Q: The target is a cytidine deaminase from Bacillota: MATTELIDLAVQASKNAYVPYSHFPIGAVLVAKDGRVFTGVNVENASFGLTNCGERTAIFKAVSEGALDFEELIVYGETEKPISPCGACRQVMAEFFAEDLKVTLVAKDKSTVVMTVKELLPYSFTDLT

The starting design is an 83-residue minibinder: NAYLEARLYELHERILEADDYVRQNFDLEDPETKRIRRELREILEKMMRLMFMLERGMIEYEETLRRIYRIEEELRRVVRRIQ

Predicted complex (target, then binder):
């Protein structure tokens, strides 16, 4: 699957983000090894703790549909630099993703940084042993 | 940053408490009440945007703190109008 096509899908998904408070849309695309593709967008709530990130939306959607084995994640944000996953999203990635799964972080100009799940969690318990 | 996030969570609670107070004690169809609630919504949006930026590493500590102080001042001005 071409990274450019998946980036464009993340951008298009982000247009559905519900961001009336921050006005920062996020689009995520999660590719399962069985070929299924799951999109996610951030869905904000006036009660801050109930906001759900685009990354988690895609992951929870995939898991709820029975997909547990993943190829890659793309995260697009309308940001000057490639979007960085928040700590909560990194922890959810650690729960469901292989350490070597590639996460492509995409800025609004479509510039990218590619990181592994392991690189996103440099202080995990396994890294210390 | 845990300290700045805690400050923003506390600010969030204060904004919601102010709007709850207005909803419980004011005529919601009154034009001045509507203006106050619109101002509280704008303050909430600034706070939520700031938390998004902080969580995503888009803003530095000193600028975050400066914006928190500005949002607190804006909230204080609105609160004085409803007390």
């Amino acid at each position: 699957m071409a990274t450019t096509e998946l980036i464009d899908l993340a951008v298009q998904a982000s247009k559905n983000a519900y961001v009336p408070y921050s006005h920062f849309p996020i689009g995520a695309v999660l590719v399962a090894k069985d070929g299924r593709v799951f999109t996610g967008v951030n869905v904000e709530n006036a009660s801050f703790g109930l906001t759900n990130c685009g990354e988690r939306t895609a992951i929870f959607k995939a898991v709820s549909e029975g997909a547990l084995d993943f190829e890659e994640l793309i995260v697009y944000g309308e940001t000057e630099k490639p979007i960085s996953p928040c700590g909560a999203c990194r922890q959810v990635m650690a729960e469901f993703f292989a350490e070597d799964l590639k996460v492509t972080l995409v800025a609004k100009d479509k510039s990218t940084v590619v990181m592994t799940v392991k690189e996103l969690l440099p202080y995990s318990f396994t890294d210390l042993t | 940053n845990a300290y700045l996030e805690a400050r923003l969570y506390e600010l969030h609670e204060r904004i919601l408490e102010a709007d709850d107070y207005v909803r419980q004690n004011f005529d919601l169809e009154d034009p001045e009440t509507k203006r106050i609630r619109r101002e509280l919504r704008e303050i909430l949006e600034k706070m939520m945007r700031l938390m998004f930026m902080l969580e995503r590493g888009m803003i530095e500590y000193e600028e975050t703190l400066r914006r928190i102080y500005r949002i607190e001042e804006e909230l204080r001005r609105v609160v004085r109008r409803i007390q």

How does it sit?

A: Every structure and outcome here is computed, not measured in a lab. The binder's second helix lies across target loops. Its L44, E45 and M48 meet target Y21, its F52, M53 and M58 gather around target F24, and its R56 forms a salt bridge with target E55. Binder Y9 and H12, on the first helix, join M48 and M51 around target F48.

Q: Is the L16I, M51N, R56L variant a stronger binder than the start?

A: No, it is predicted to be far weaker, with no reliable placement on the target. Leucine cannot make R56's salt bridge or side-chain hydrogen bond, and asparagine puts a polar group where M51 meets target F48. Either could matter, while L16 only grazes target A46. The start remains the baseline.

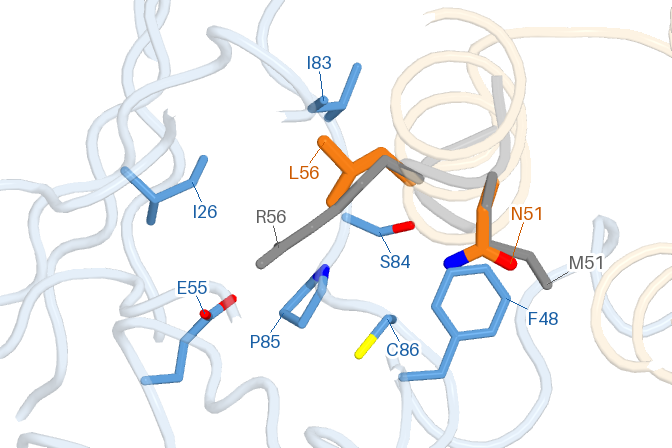
R56L and M51N near target F48, E55 and S84, with old side chains gray, new ones orange and target residues blue. Only one of the repeated predictions is pictured each time, with dashes for its possible hydrogen bonds; the text counts only contacts that most of the models share.

Q: Does R49G, E55A, M58I outperform the baseline?

A: No, they are predicted to perform alike, so the baseline stays. Position 49 loses its hydrogen bond to target S22, and 58 loses its hold on target F24. Binder E55 is peripheral anyway, and R56 gains target I26. The lost contacts appear dispensable or compensated.

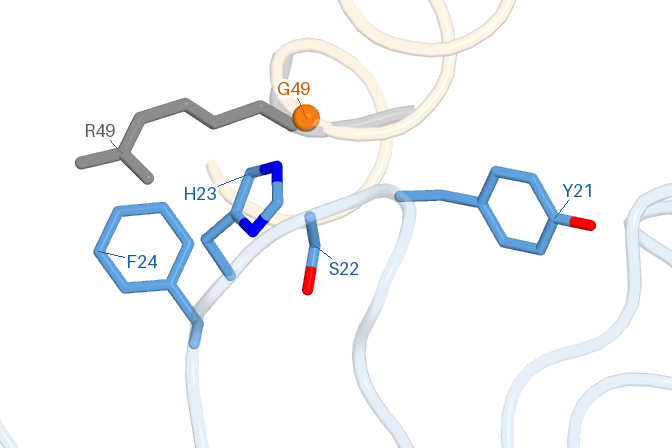
R49G beside target S22 and F24.

Q: Would R49Q with F52L lose grip?

A: No, the modelled grip stays about the same, and neither edit is kept. Glutamine preserves the hydrogen bond to target S22. The smaller L52 keeps target F24 but lets go of S22 and I26, apparently at little cost here.

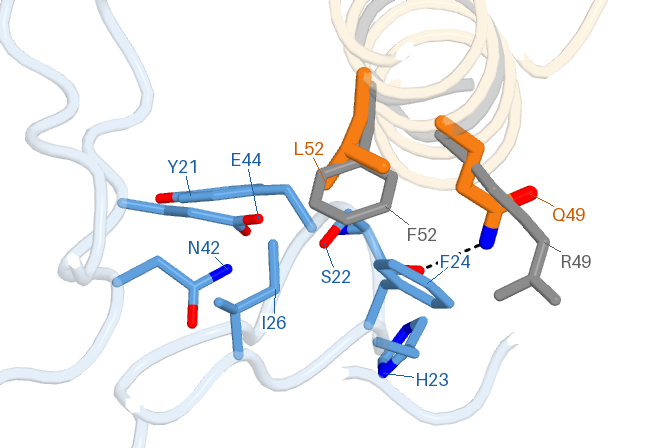
F52L and R49Q near target S22, F24 and I26.

Q: What's the likely effect of Y9F with M58F?

A: Likely a loss in binding, with no trustworthy pose, so both are dropped. Y9, against target F48, loses its hydroxyl, and a rigid ring replaces the flexible methionine against target F24 and T79. Crowding there is possible but unproven.

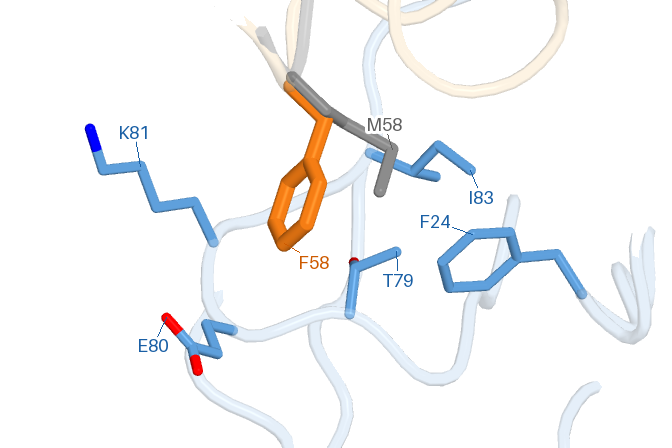
M58F beside target F24 and T79.

Q: Does L44F with R49S leave affinity intact?

A: Predicted affinity actually increases, making this the baseline. The larger F44 keeps target Y21 and reaches A46. Serine holds the hydrogen bond to the backbone of target S22 without arginine's long, mobile chain. Either edit could be responsible.

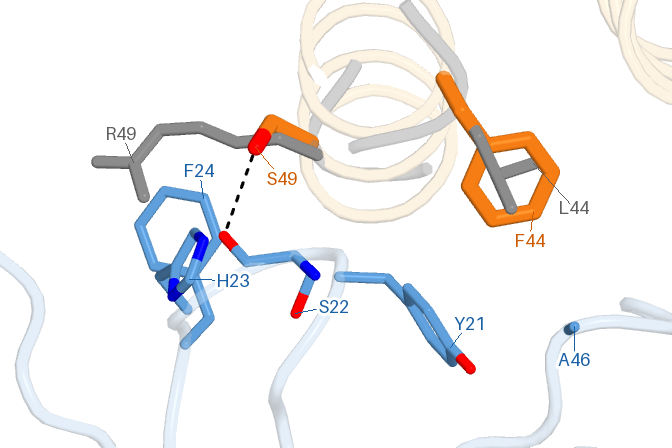
R49S and L44F near target Y21, S22 and A46.

Q: Is the S49G, F52L variant a stronger binder?

A: No, it is computed to be weaker and is discarded. Glycine forfeits the bond to target S22, while L52 gives up target S22, I26 and I83, and M53 slips off target F24. Each substitution appeared in an earlier neutral round, so weakening both neighbours together may be the problem.

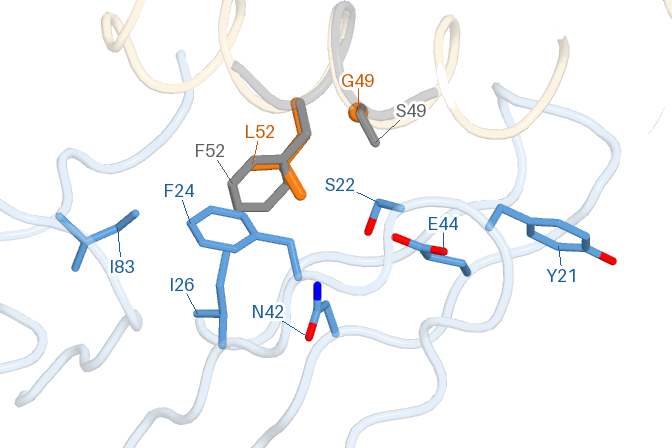
F52L and S49G near target S22, F24 and I26.

Q: Does Y9S, M48Q, E55A outperform the baseline?

A: No, it is predicted to underperform badly, with no dependable placement, and is dropped. All three original residues touch target F48, and M48 also meets target Y21. Smaller or more polar replacements plausibly leave those rings poorly covered.

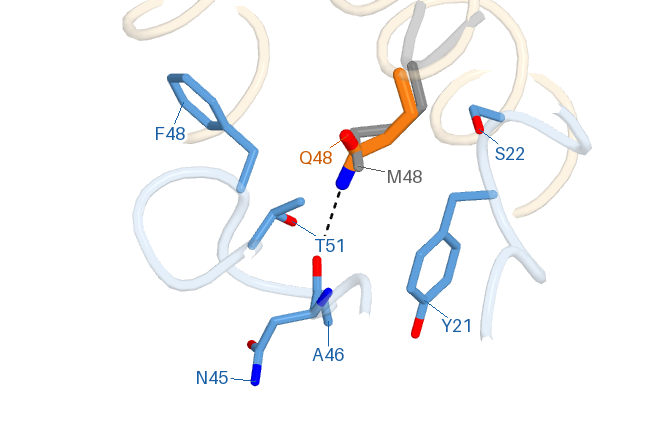
M48Q near target Y21 and F48.

Q: Would H12N, E17D, M48A lose grip?

A: No, its predicted grip tightens, and it becomes the baseline. N12 keeps histidine's hydrogen bonds to the backbone of target A46 and F48. A48 retains target Y21 and F48 and adds S22, while D17 makes no lasting contact. Binder Y9 gains target G49 and L16 gains A46, suggesting that smaller side chains let the helices settle closer.

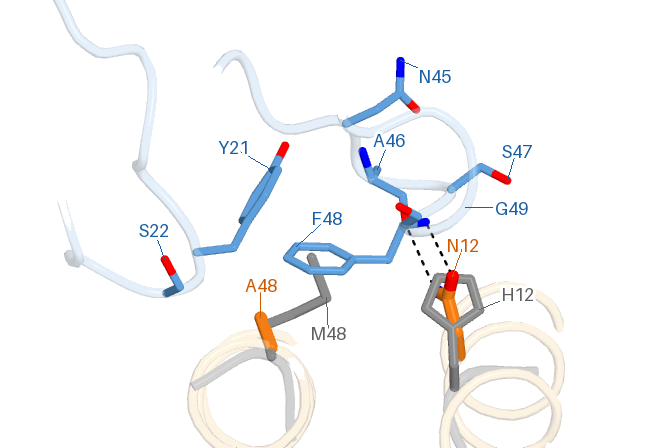
M48A and H12N near target Y21, A46 and F48.

Q: What's the likely effect of L11I with E55Q?

A: Likely a gain in binding, and both carry forward. Position 11 stays off the target, and 55 still only brushes target P85 and C86. Binder F44 and M47 now meet target F48, so the benefit may be indirect.

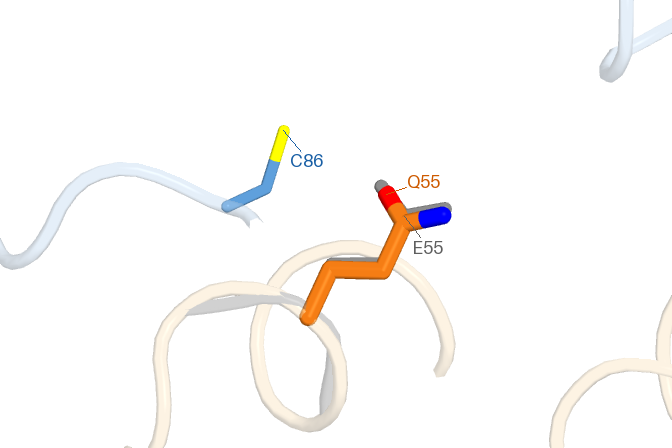
E55Q beside target C86.

Q: Does Y21R, K34R, E62D leave affinity intact?

A: Yes, computed affinity is about the same, and the baseline holds. None of these binder positions has a lasting target contact, before or after.

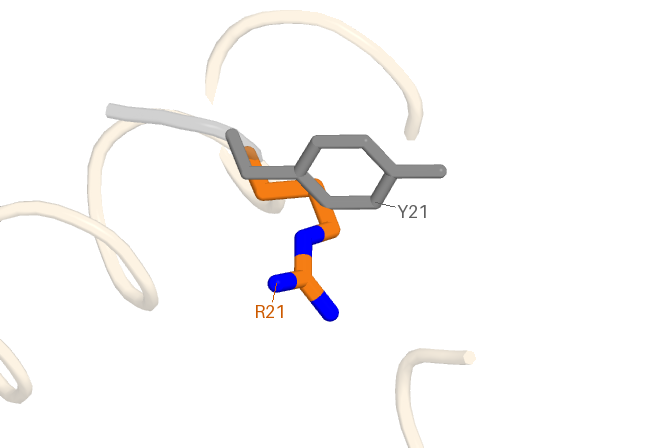
The binder's Y21R, with no target residue close enough to draw.

Q: Is the N12V, R56F variant a stronger binder?

A: No, it is predicted to be far weaker, with no settled pose, and is discarded. Valine cannot make N12's side-chain hydrogen bonds, and phenylalanine cannot reproduce R56's links to target E55 and S84. Both polar anchors go at once, so their shares are unclear.

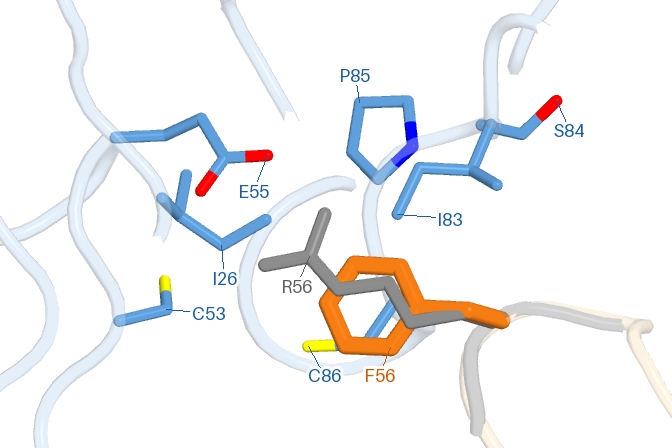
R56F near target E55, I83 and S84.

Q: Does F44L with R81K outperform the baseline?

A: No, they are expected to perform alike, so the baseline stands. Leucine reaches target Y21, A46 and F48 just as phenylalanine does, suggesting that the ring is unnecessary. Position 81 stays off the interface.

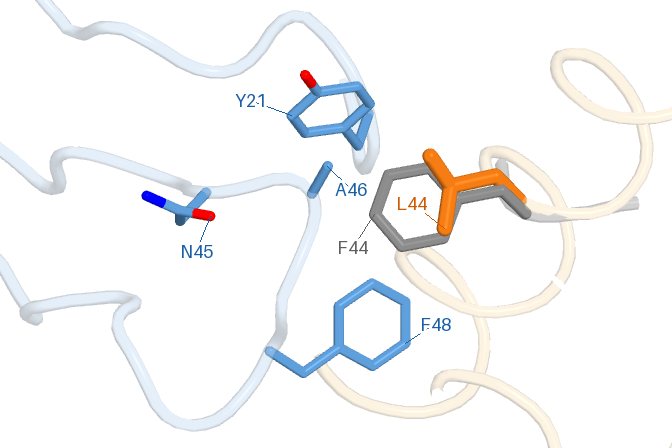
F44L near target Y21, A46 and F48.

Q: Would A48K with M51S lose grip?

A: Yes, its modelled grip loosens greatly, and both are dropped. Lysine finds hydrogen bonds to the backbone of target N45 and A46 but leaves S22 and F48. S51 hardly reaches target F48, and N12 loses its bond to that residue. The new bonds apparently cannot repay the disturbed fit.

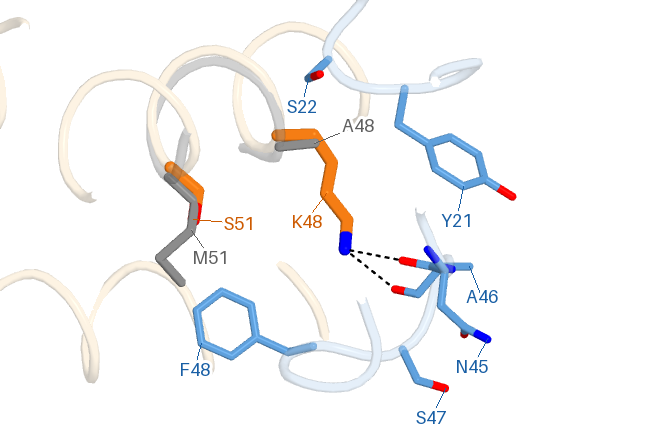
A48K and M51S near target N45, A46 and F48.

Q: What's the likely effect of A48G with F52H?

A: Likely a large loss in binding, without a credible placement, so neither stays. Glycine removes the methyl group facing target Y21 and F48 and can destabilize a helix. Histidine brings polarity to a greasy patch of target F24, I26 and I83.

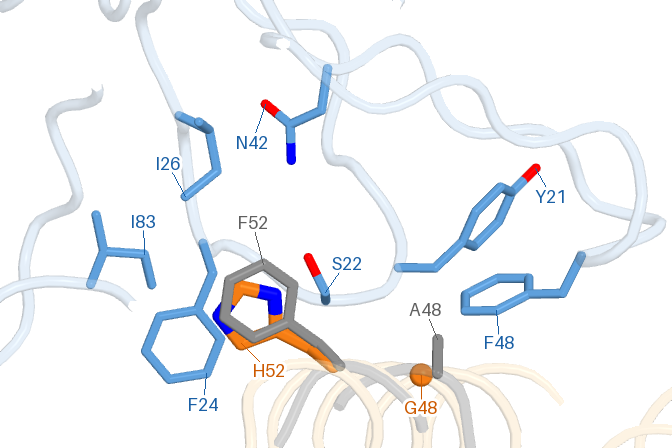
F52H and A48G near target Y21, F24, I26 and F48.

Q: Does F44L, E45L, Q55I leave affinity intact?

A: No, predicted affinity drops, and the baseline stays. L44 keeps its contacts and I55 meets target C86, but L45 cannot hydrogen-bond to target H23. Binder R41 also loses target P20 and Y21. Those losses are the likelier cause, since F44L was tolerated earlier.

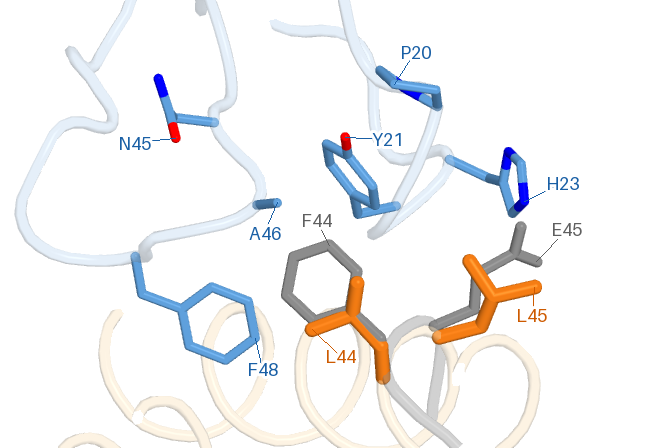
F44L and E45L near target P20, Y21 and H23.

Q: Is the L16A, M47F, R56H variant a stronger binder?

A: No, it is computed to be weaker and is set aside. A16 no longer reaches target A46 and S47. F47 keeps target F48, though F44 loses it. H56 preserves the bond to target S84 but not the salt bridge, another plausible cost.

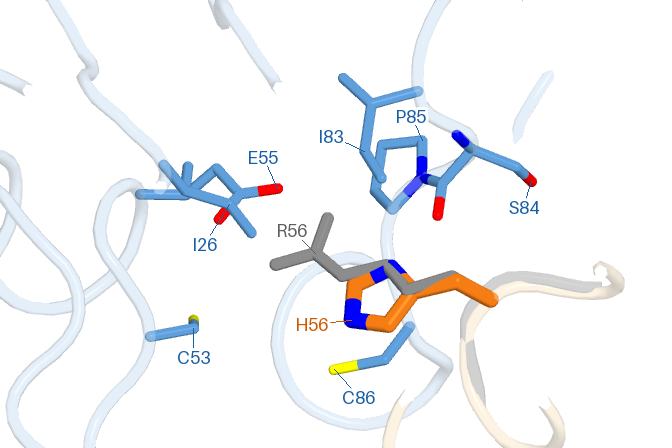
R56H near target E55, S84 and C86.

Q: Does Y21R, F44L, L50T outperform the baseline?

A: Yes, it is predicted to outperform, and all three are kept. Binder positions 21 and 50 have no lasting target contact, and L44 holds target Y21 and A46 but releases F48. N12 gains target S47, and F52 gains S22. Only L50T is untried before this round, but it is not isolated, and the contacts do not clearly explain the gain.

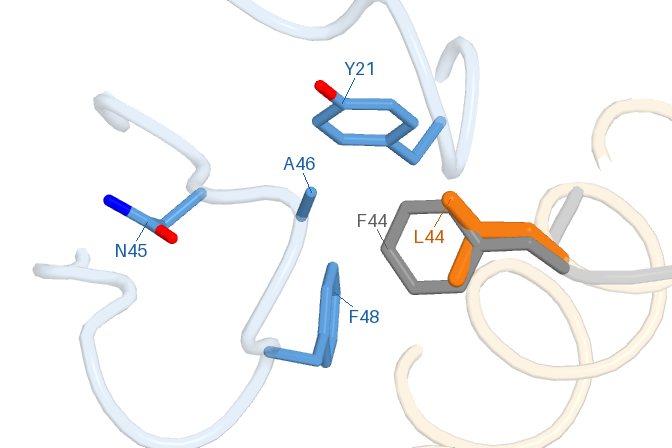
F44L beside target Y21, A46 and F48.

Q: Which design is best overall?

A: That last one, predicted to bind far better than the start, with a confidently modelled interface. It carries L11I, H12N, E17D, Y21R, M48A, R49S, L50T and E55Q, with 44 back to leucine.

Its sequence is: NAYLEARLYEINERILDADDRVRQNFDLEDPETKRIRRELREILEKMASTMFMLQRGMIEYEETLRRIYRIEEELRRVVRRIQ

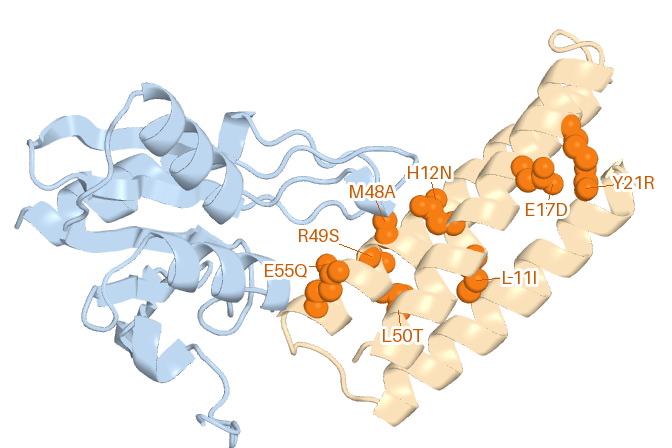
The final complex, with the target pale blue, the binder pale orange and side chains that differ from the start as orange spheres.

Q: What does this target want from a binder?

A: The predictions favor nonpolar cover for its exposed rings: binder L44 or F44 against target Y21, M47 and M51 against target F48, a small A48 between the two, and F52, M53 and M58 around target F24. Binder Y9 and L16 support the target's A46 to G49 stretch.

They also favor polar anchors: binder N12 to the backbone of target A46 and F48, E45 to target H23, and R56 to target E55 and S84. Position 49 does not appear to need a long side chain.

They disfavor replacing those anchors with greasy residues, putting polar residues at 51 or 52, and using lysine, glutamine or glycine at 48. Every round changes several residues together, so each single-position preference remains an inference.